Tuning a nanobody against an archaeal kinase domain

A loop tryptophan, with two prolines close by and an aspartate next door, is the landmark of this site on an archaeal aspartate/glutamate/uridylate kinase domain-containing protein. Around it lie more loops and several helices rich in charged residues.

Target sequence: MKVIKIGGSLIDRAEEILKILKNEKVLIIPGGGVFADAVRDVYKNYNVGEREAHFMAIMAMNIFGIYLEGKGEISAREEPEGELPAILLPYRFIKDRDELPPTWDVTGDSITCYIGAELNAEEIILLKSVDGVFGDGGLINNIAASDLEITEQSVVDSFLPEVINKYKIRCRILNGREMKDLNYIFKGDKGTCINPDI

Starting nanobody: EVQLVESGGGLVQPGGSLRLSCTASGMDITYRSMGWYRQAPGNQRELAATISYDGNTKYADSVKGRFTISRDKNTVYLQMNSLKPEDTAVYYCHLLASTPYRRAVSYWGQGTQVTVSS

Backbone model:
């Protein structure tokens, strides 16, 4: 099976993306989006512990997942097992295992890649609102996890290189605003692939 | 609000030992990667040792086998053995951590001086 994150910034593209995926053997992981922004505001203003905020933000991913269920023909569930396609509501999966650091370094990208690793996914795709990772020569098609420059402007969360190297997995960043068909996603010639170090 | 405070520096003879401490406040470092950097006069700041979120450690070649990084709660330690004059530097504790609105923020301590001389 393939694991695909629908980034929260793609909320306005949800129906089209789900329509394209409706007959595919994919497990969809929702991002946090505006719902995770509410968690950030609460954390900032009301003295919430970082661990609690981390799990609140994963619950925000569940909220976006229910939104996605309402926008398409793909059902949401809390367990990874079952018919595909499906939307996985990640809260229980992550909390029950409690293996990732409960910090702001670990957000939707690391969570998605961790789930993909735990489920032995054939491919892990992160749908975002950007074309991928850019370097001096333009879009980078392939990059080792240790070569990712993790800065304030990074397109992925800061823990993602650790997940990729620990579990020896790869993932691909694709622009979900450019997604018009299955060929865009599965041909494998677009975006940035992030690979484990040798 | 996040503060890293180093201590344990001092003057020591070649072959001696020192233990540096770095206590964090304003953020829980239990699940964080932490590092010790050092800067000799006129040189760039360089990495000496890191401890990852899961306890794995890495060392610069120049200190490997002589330095040991460890963590207990919100304090990170650097045990420095078999000290050499070239280990003379200001040692800085470093934390790289994301906040809700800012990714990959660097936090540095004020530094603690280590001087190794005859």
């Amino acid at each position: 099976m393939k694991v695909i994150k629908i980034g929260g910034s793609l909320i306005d593209r949800a129906e089209e993306i789900l329509k394209i995926l409706k007959n595919e053997k994919v497990l969809i992981i929702p991002g946090g989006g505006v719902f995770a922004d509410a968690v950030r505001d609460v954390y900032k203003n009301y003295n919430v512990g970082e661990r609690e905020a981390h799990f609140m933000a994963i619950m925000a991913m569940n909220i976006f997942g229910i939104y996605l269920e309402g926008k398409g023909e793909i059902s949401a569930r809390e367990e990874p097992e079952g018919e595909l396609p499906a939307i996985l509501l990640p809260y229980r999966f992550i909390k029950d295992r409690d293996e990732l650091p409960p910090t702001w370094d670990v957000t939707g990208d690391s969570i998605t890649c961790y789930i993909g690793a735990e489920l032995n996914a054939e491919e892990i795709i992160l749908l975002k609102s950007v074309d991928g990772v850019f370097g001096d020569g333009g879009l980078i098609n392939n990059i080792a996890a240790s070569d990712l420059e993790i800065t304030e402007q990074s397109v992925v969360d800061s823990f993602l290189p650790e997940v990729i190297n620990k579990y020896k997995i790869r993932c691909r960043i694709l622009n979900g605003r450019e997604m018009k068909d299955l060929n865009y996603i599965f041909k494998g010639d677009k975006g940035t692939c992030i690979n484990p170090d040798i | 609000e996040v503060q890293l405070v180093e201590s344990g520096g001092g003057l020591v003879q070649p072959g001696g030992s020192l233990r540096l401490s770095c206590t964090a406040s304003g953020m829980d470092i239990t699940y964080r990667s932490m590092g010790w950097y050092r800067q000799a006069p006129g040189n760039q700041r360089e990495l000496a040792a890191t401890i990852s979120y899961d306890g794995n450690t890495k060392y610069a070649d120049s200190v490997k086998g002589r330095f040991t990084i460890s963590r207990d709660k919100n304090t990170v330690y650097l045990q420095m053995n078999s000290l050499k004059p070239e280990d003379t530097a200001v040692y800085y504790c470093h934390l790289l951590a994301s906040t809700p609105y800012r990714r990959a923020v660097s936090y540095w301590g004020q530094g603690t001086q280590v001087t190794v001389s005859s």

Every structure and every effect on binding here is computed, not measured. Numbering is sequential along each chain and follows no antibody scheme. All mutations are in the nanobody, and each mutant is compared with the working design, the best so far.

Problem 1. In CDR3, Arg102 forms a salt bridge with target Glu152. What does histidine in place of Arg102 do?

Solution. The mutation is predicted to be neutral and is not kept. Histidine only grazes target Glu152, and binder Arg103 stops packing against it, suggesting that this salt bridge adds little.

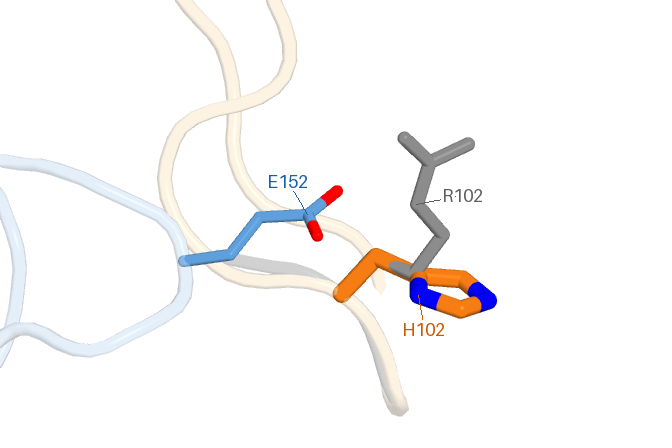
Histidine in place of Arg102 beside target Glu152, with the old side chain gray, the new one orange and the target blue. In every panel, a dashed line is a polar contact in that particular model; some don't hold up in repeat predictions, and the text doesn't count them.

Problem 2. Asp54 in CDR2 hardly reaches target Lys166. Arg103 in CDR3 lies along target Glu152, Ser154, Val156 and Asp157, hydrogen-bonding to the backbone of the first three. How do phenylalanine in place of Asp54 and lysine in place of Arg103 fare?

Solution. The pair outperforms in silico and becomes the working design. Phe54 packs against target Phe159, Glu162 and Lys166, while Lys103 keeps the bonds to target Ser154 and Val156. A ring probably suits this helical patch better than a carboxylate near a glutamate, though the two mutations are not separated here.

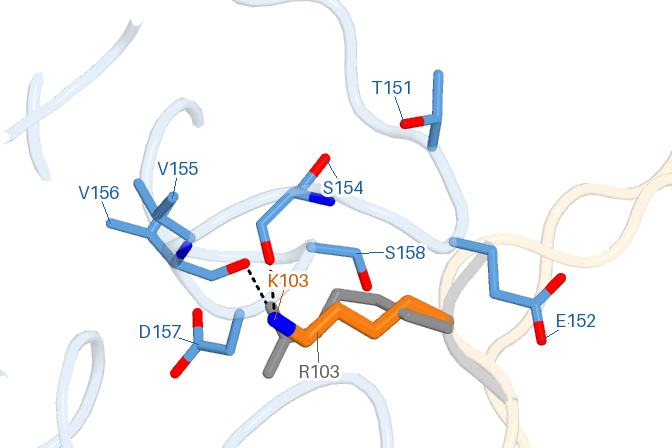
Lysine in place of Arg103, with target Glu152, Ser154 and Val156.

Problem 3. Tyr31 in CDR1 rests on target Pro101, Pro102 and Thr103. What follows from leucine in place of Tyr31?

Solution. It is predicted to be beneficial and is carried forward. Leucine covers the same residues, and the backbones of binder Tyr53 and Phe54 gain hydrogen bonds to target Glu162. A smaller nonpolar group on the prolines may let CDR2 settle closer.

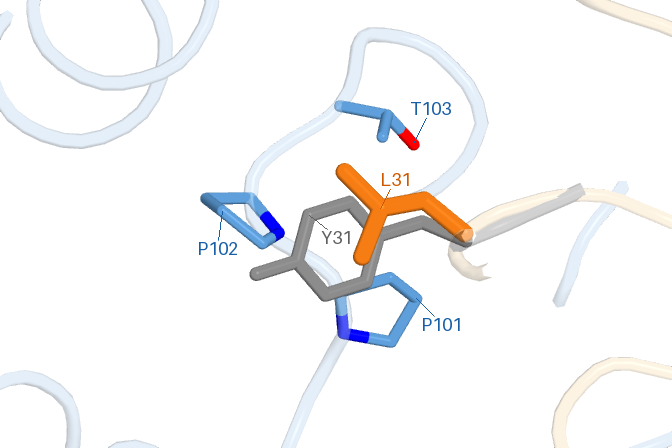
Leucine in place of Tyr31, with target Pro101, Pro102 and Thr103.

Problem 4. Ser52 in CDR2 hydrogen-bonds to target Glu162. Pro100 in CDR3 sits against target Arg40, Tyr43 and Trp104, its backbone bonded to that arginine. What happens with glycine in place of Ser52 and valine in place of Pro100?

Solution. This mutant outperforms the working design in silico and replaces it. Valine repeats proline's contacts, and glycine gives up serine's bond. Binder Tyr53 now reaches target Leu100, while binder Tyr101 loses a bond to the backbone of target Asp41. Glycine may give CDR2 room to adjust, but this pair alone cannot assign credit.

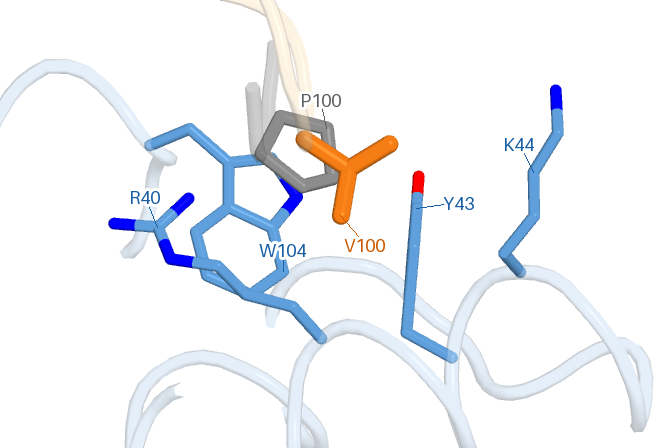
Valine in place of Pro100, with target Arg40, Tyr43 and Trp104.

Problem 5. Tyr53 in CDR2 leans on target Leu100, Pro101 and Phe159. Binder Lys103 touches target Glu152 and bonds to the backbone of target Ser154 and Val156. What do serine in place of Tyr53 and leucine in place of Lys103 do?

Solution. They are predicted to be strongly deleterious and are dropped. Serine adds a bond to target Glu162 but abandons target Leu100 and Pro101. Leucine contacts target Glu152 and Ser154, yet its side chain cannot donate hydrogen bonds. Either loss could be responsible.

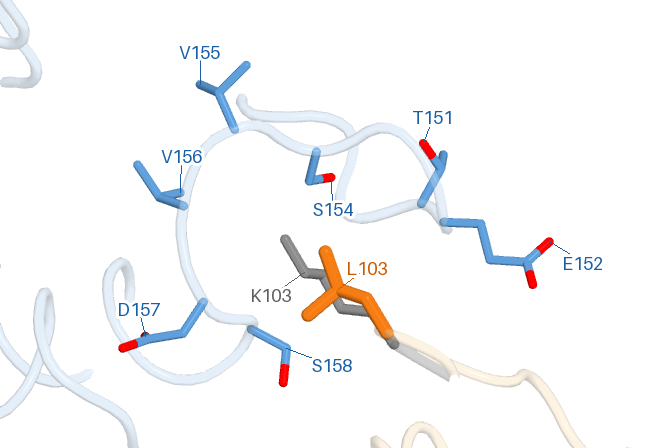
Leucine in place of Lys103, with target Glu152, Ser154 and Val156.

Problem 6. Binder Phe54 nestles among target Phe159, Glu162 and Lys166. How does arginine in place of Phe54 compare?

Solution. It underperforms by a wide margin in silico, so phenylalanine stays. Arginine forms a salt bridge with target Asp98 instead, and the nanobody shifts, losing contacts with target Pro101 and Asp105 while gaining others. The new ion pair apparently cannot replace the ring's packing.

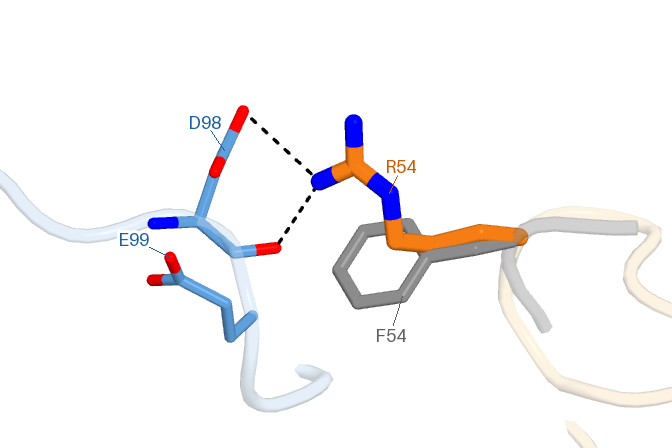
Arginine in place of Phe54, with target Asp98 and Glu99 and the old binder laid onto the new pose.

Problem 7. Binder Gly52 skims target Glu162, while binder Tyr53 covers target Leu100, Pro101 and Phe159. What comes of tyrosine in place of Gly52 and phenylalanine in place of Tyr53?

Solution. The pair is predicted to be highly deleterious and is discarded. No reliable binding arrangement emerges, so contacts cannot explain it. Crowding at position 52 and loss of the hydroxyl at 53 are both possible causes.

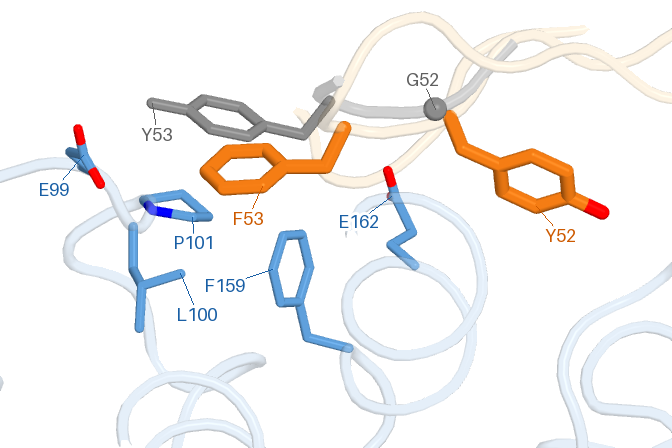
Tyrosine in place of Gly52 and phenylalanine in place of Tyr53, laid onto the earlier pose near target Pro101, Phe159 and Glu162.

Problem 8. Binder Val100 meets target Arg40, Tyr43 and Trp104. What does restoring proline in place of Val100 do?

Solution. The reversal is predicted to be neutral, and valine stays. Proline makes the same contacts, and binder Tyr101 regains its bond to the backbone of target Asp41. Since either residue serves, the gain in mutant 4 probably comes from Gly52.

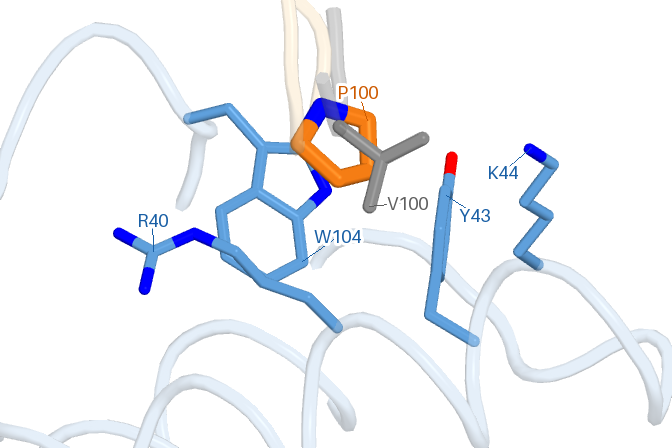
Proline in place of Val100, with target Arg40, Tyr43 and Trp104.

Problem 9. Binder Tyr53 spans target Leu100, Pro101 and Phe159, whereas Thr99 in CDR3 only brushes target Arg40 and Trp104. How do leucine in place of Tyr53 and isoleucine in place of Thr99 fare?

Solution. The mutant severely underperforms in silico and is set aside. It cannot be placed on the target with confidence. Losing tyrosine's broad ring is a plausible cause, though isoleucine may contribute.

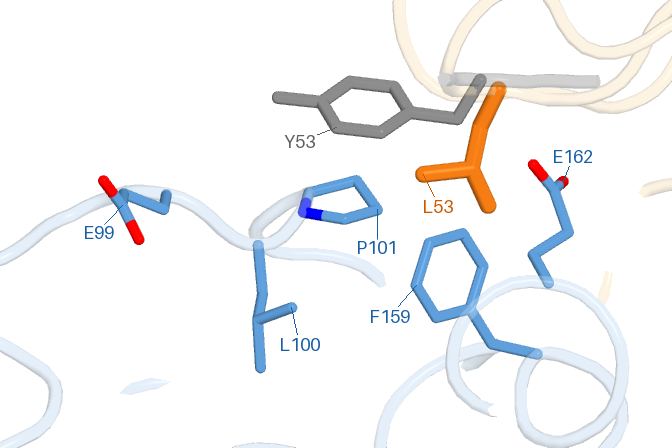
Leucine in place of Tyr53, laid onto the earlier pose near target Leu100, Pro101 and Phe159.

Problem 10. Ala97 in CDR3 makes slight contact with target Asp105. What is the effect of threonine in place of Ala97?

Solution. It is predicted to be deleterious, so alanine remains. Threonine's contact is just as slight, which leaves the decline unexplained.

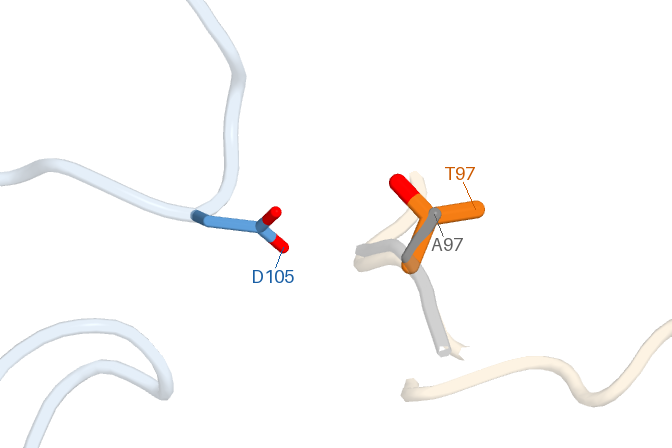
Threonine in place of Ala97, with target Asp105.

Problem 11. Binder Thr99 grazes target Arg40 and Trp104, and binder Arg102 pairs with target Glu152. What about leucine in place of Thr99 and lysine in place of Arg102?

Solution. The predicted effect is neutral, and neither is adopted. Leucine stays at the fringe, while lysine touches target Glu152 without a salt bridge. That ion pair again looks dispensable.

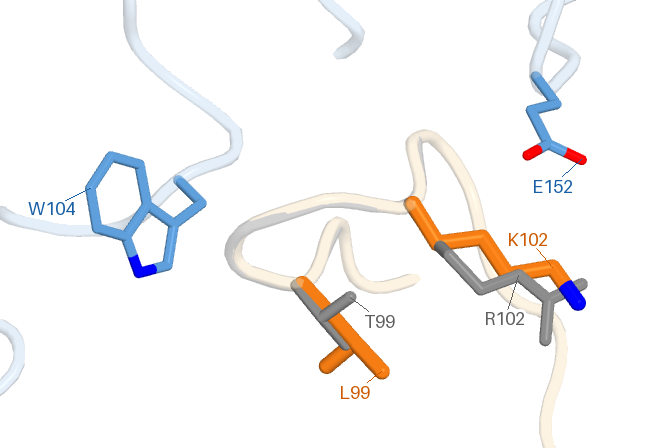
Leucine in place of Thr99 and lysine in place of Arg102, with target Trp104 and Glu152.

Problem 12. Lys58 in CDR2 rests against target Ser146, and binder Lys103 bonds to the backbone of target Ser154 and Val156. What results from phenylalanine in place of Lys58 and serine in place of Lys103?

Solution. In silico the mutant underperforms heavily and is not kept. Its placement is too uncertain to read contacts. Serine is probably too short to reach those backbone carbonyls, but the new ring could also be at fault.

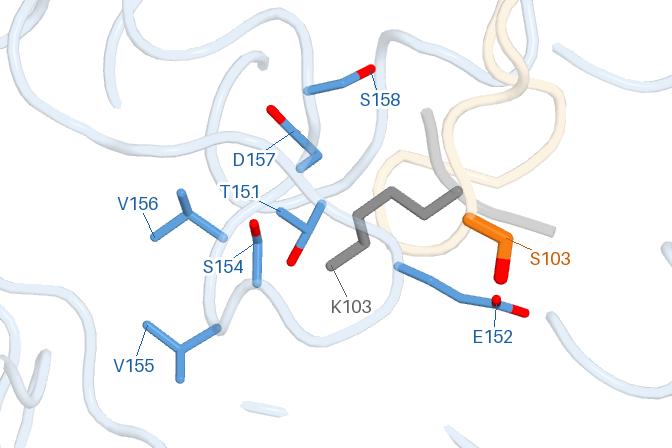
Serine in place of Lys103, laid onto the earlier pose near target Glu152, Ser154 and Val156.

Problem 13. Binder Phe54 contacts target Phe159, Glu162 and Lys166, with a backbone bond to the glutamate. What does valine in place of Phe54 do?

Solution. Valine is predicted to be strongly deleterious and is rejected. It retains only the contact with target Lys166, so a short branched side chain seems unable to span the patch.

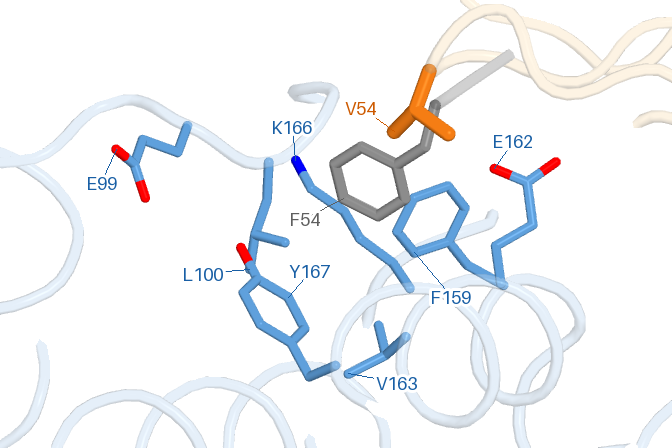
Valine in place of Phe54, with target Phe159, Glu162 and Lys166.

Problem 14. Binder Thr99 lies at the edge of target Arg40 and Trp104, and binder Arg102 bridges to target Glu152. How do lysine in place of Thr99 and asparagine in place of Arg102 compare?

Solution. They come out level in silico, leaving the working design unchanged. Lysine scarcely meets target Trp104, and asparagine hydrogen-bonds to target Glu152. Both positions appear tolerant of changes in size and charge.

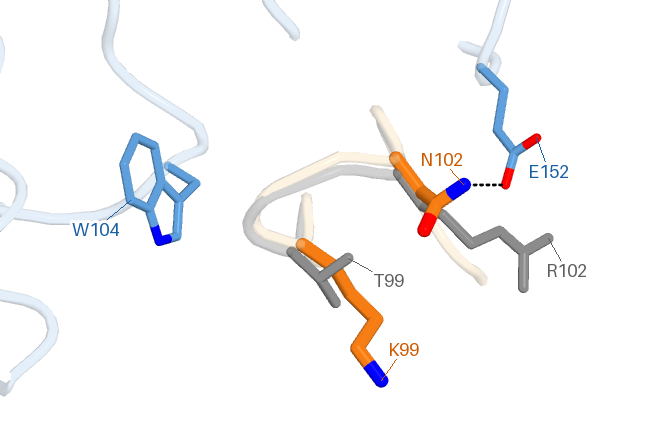
Lysine in place of Thr99 and asparagine in place of Arg102, with target Trp104 and Glu152.

Problem 15. Binder Phe54 sits on target Phe159, Glu162 and Lys166, and binder Val100 on target Arg40, Tyr43 and Trp104. What happens with leucine in place of Phe54 and proline in place of Val100?

Solution. The combination is predicted to be deleterious and is dropped. Both residues keep their predecessors' partners, so the contacts offer no explanation. Proline alone is neutral in mutant 8, which points to leucine, perhaps a less snug fit than a flat ring.

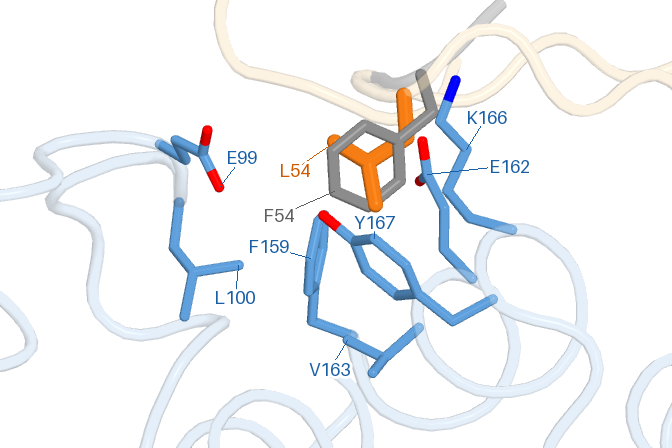
Leucine in place of Phe54, with target Phe159, Glu162 and Lys166.

The best design is mutant 4, carrying Leu31, Gly52, Phe54, Val100 and Lys103. It far outperforms the starting nanobody in silico, and its interface is predicted with confidence.

Final sequence: EVQLVESGGGLVQPGGSLRLSCTASGMDITLRSMGWYRQAPGNQRELAATIGYFGNTKYADSVKGRFTISRDKNTVYLQMNSLKPEDTAVYYCHLLASTVYRKAVSYWGQGTQVTVSS

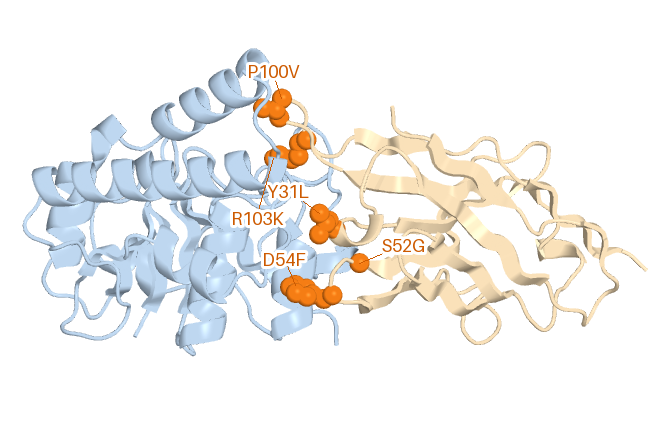
The whole final complex, with the target pale blue, the binder pale orange and side chains that differ from the start as orange spheres.

The predictions favor an aromatic ring at binder position 54, against target Phe159, Glu162 and Lys166, and leucine over tyrosine at 31, on the target's prolines. They probably also favor glycine at 52. Tyrosine at 53 and a long, positive hydrogen-bond donor at 103 look worth keeping, although that evidence comes from paired mutations.

In the rest of CDR3, valine or proline at 100 suits the surface by target Trp104. Binder Ser98 and Tyr101 hydrogen-bond to target Asp105 and Asp41 respectively, and Arg32 in CDR1 pairs with target Glu50, but none of these is tested. Binder positions 99 and 102 accept several side chains without predicted gain. The predictions argue against arginine or aliphatic residues at 54, threonine at 97 and, less certainly, bulk at 52.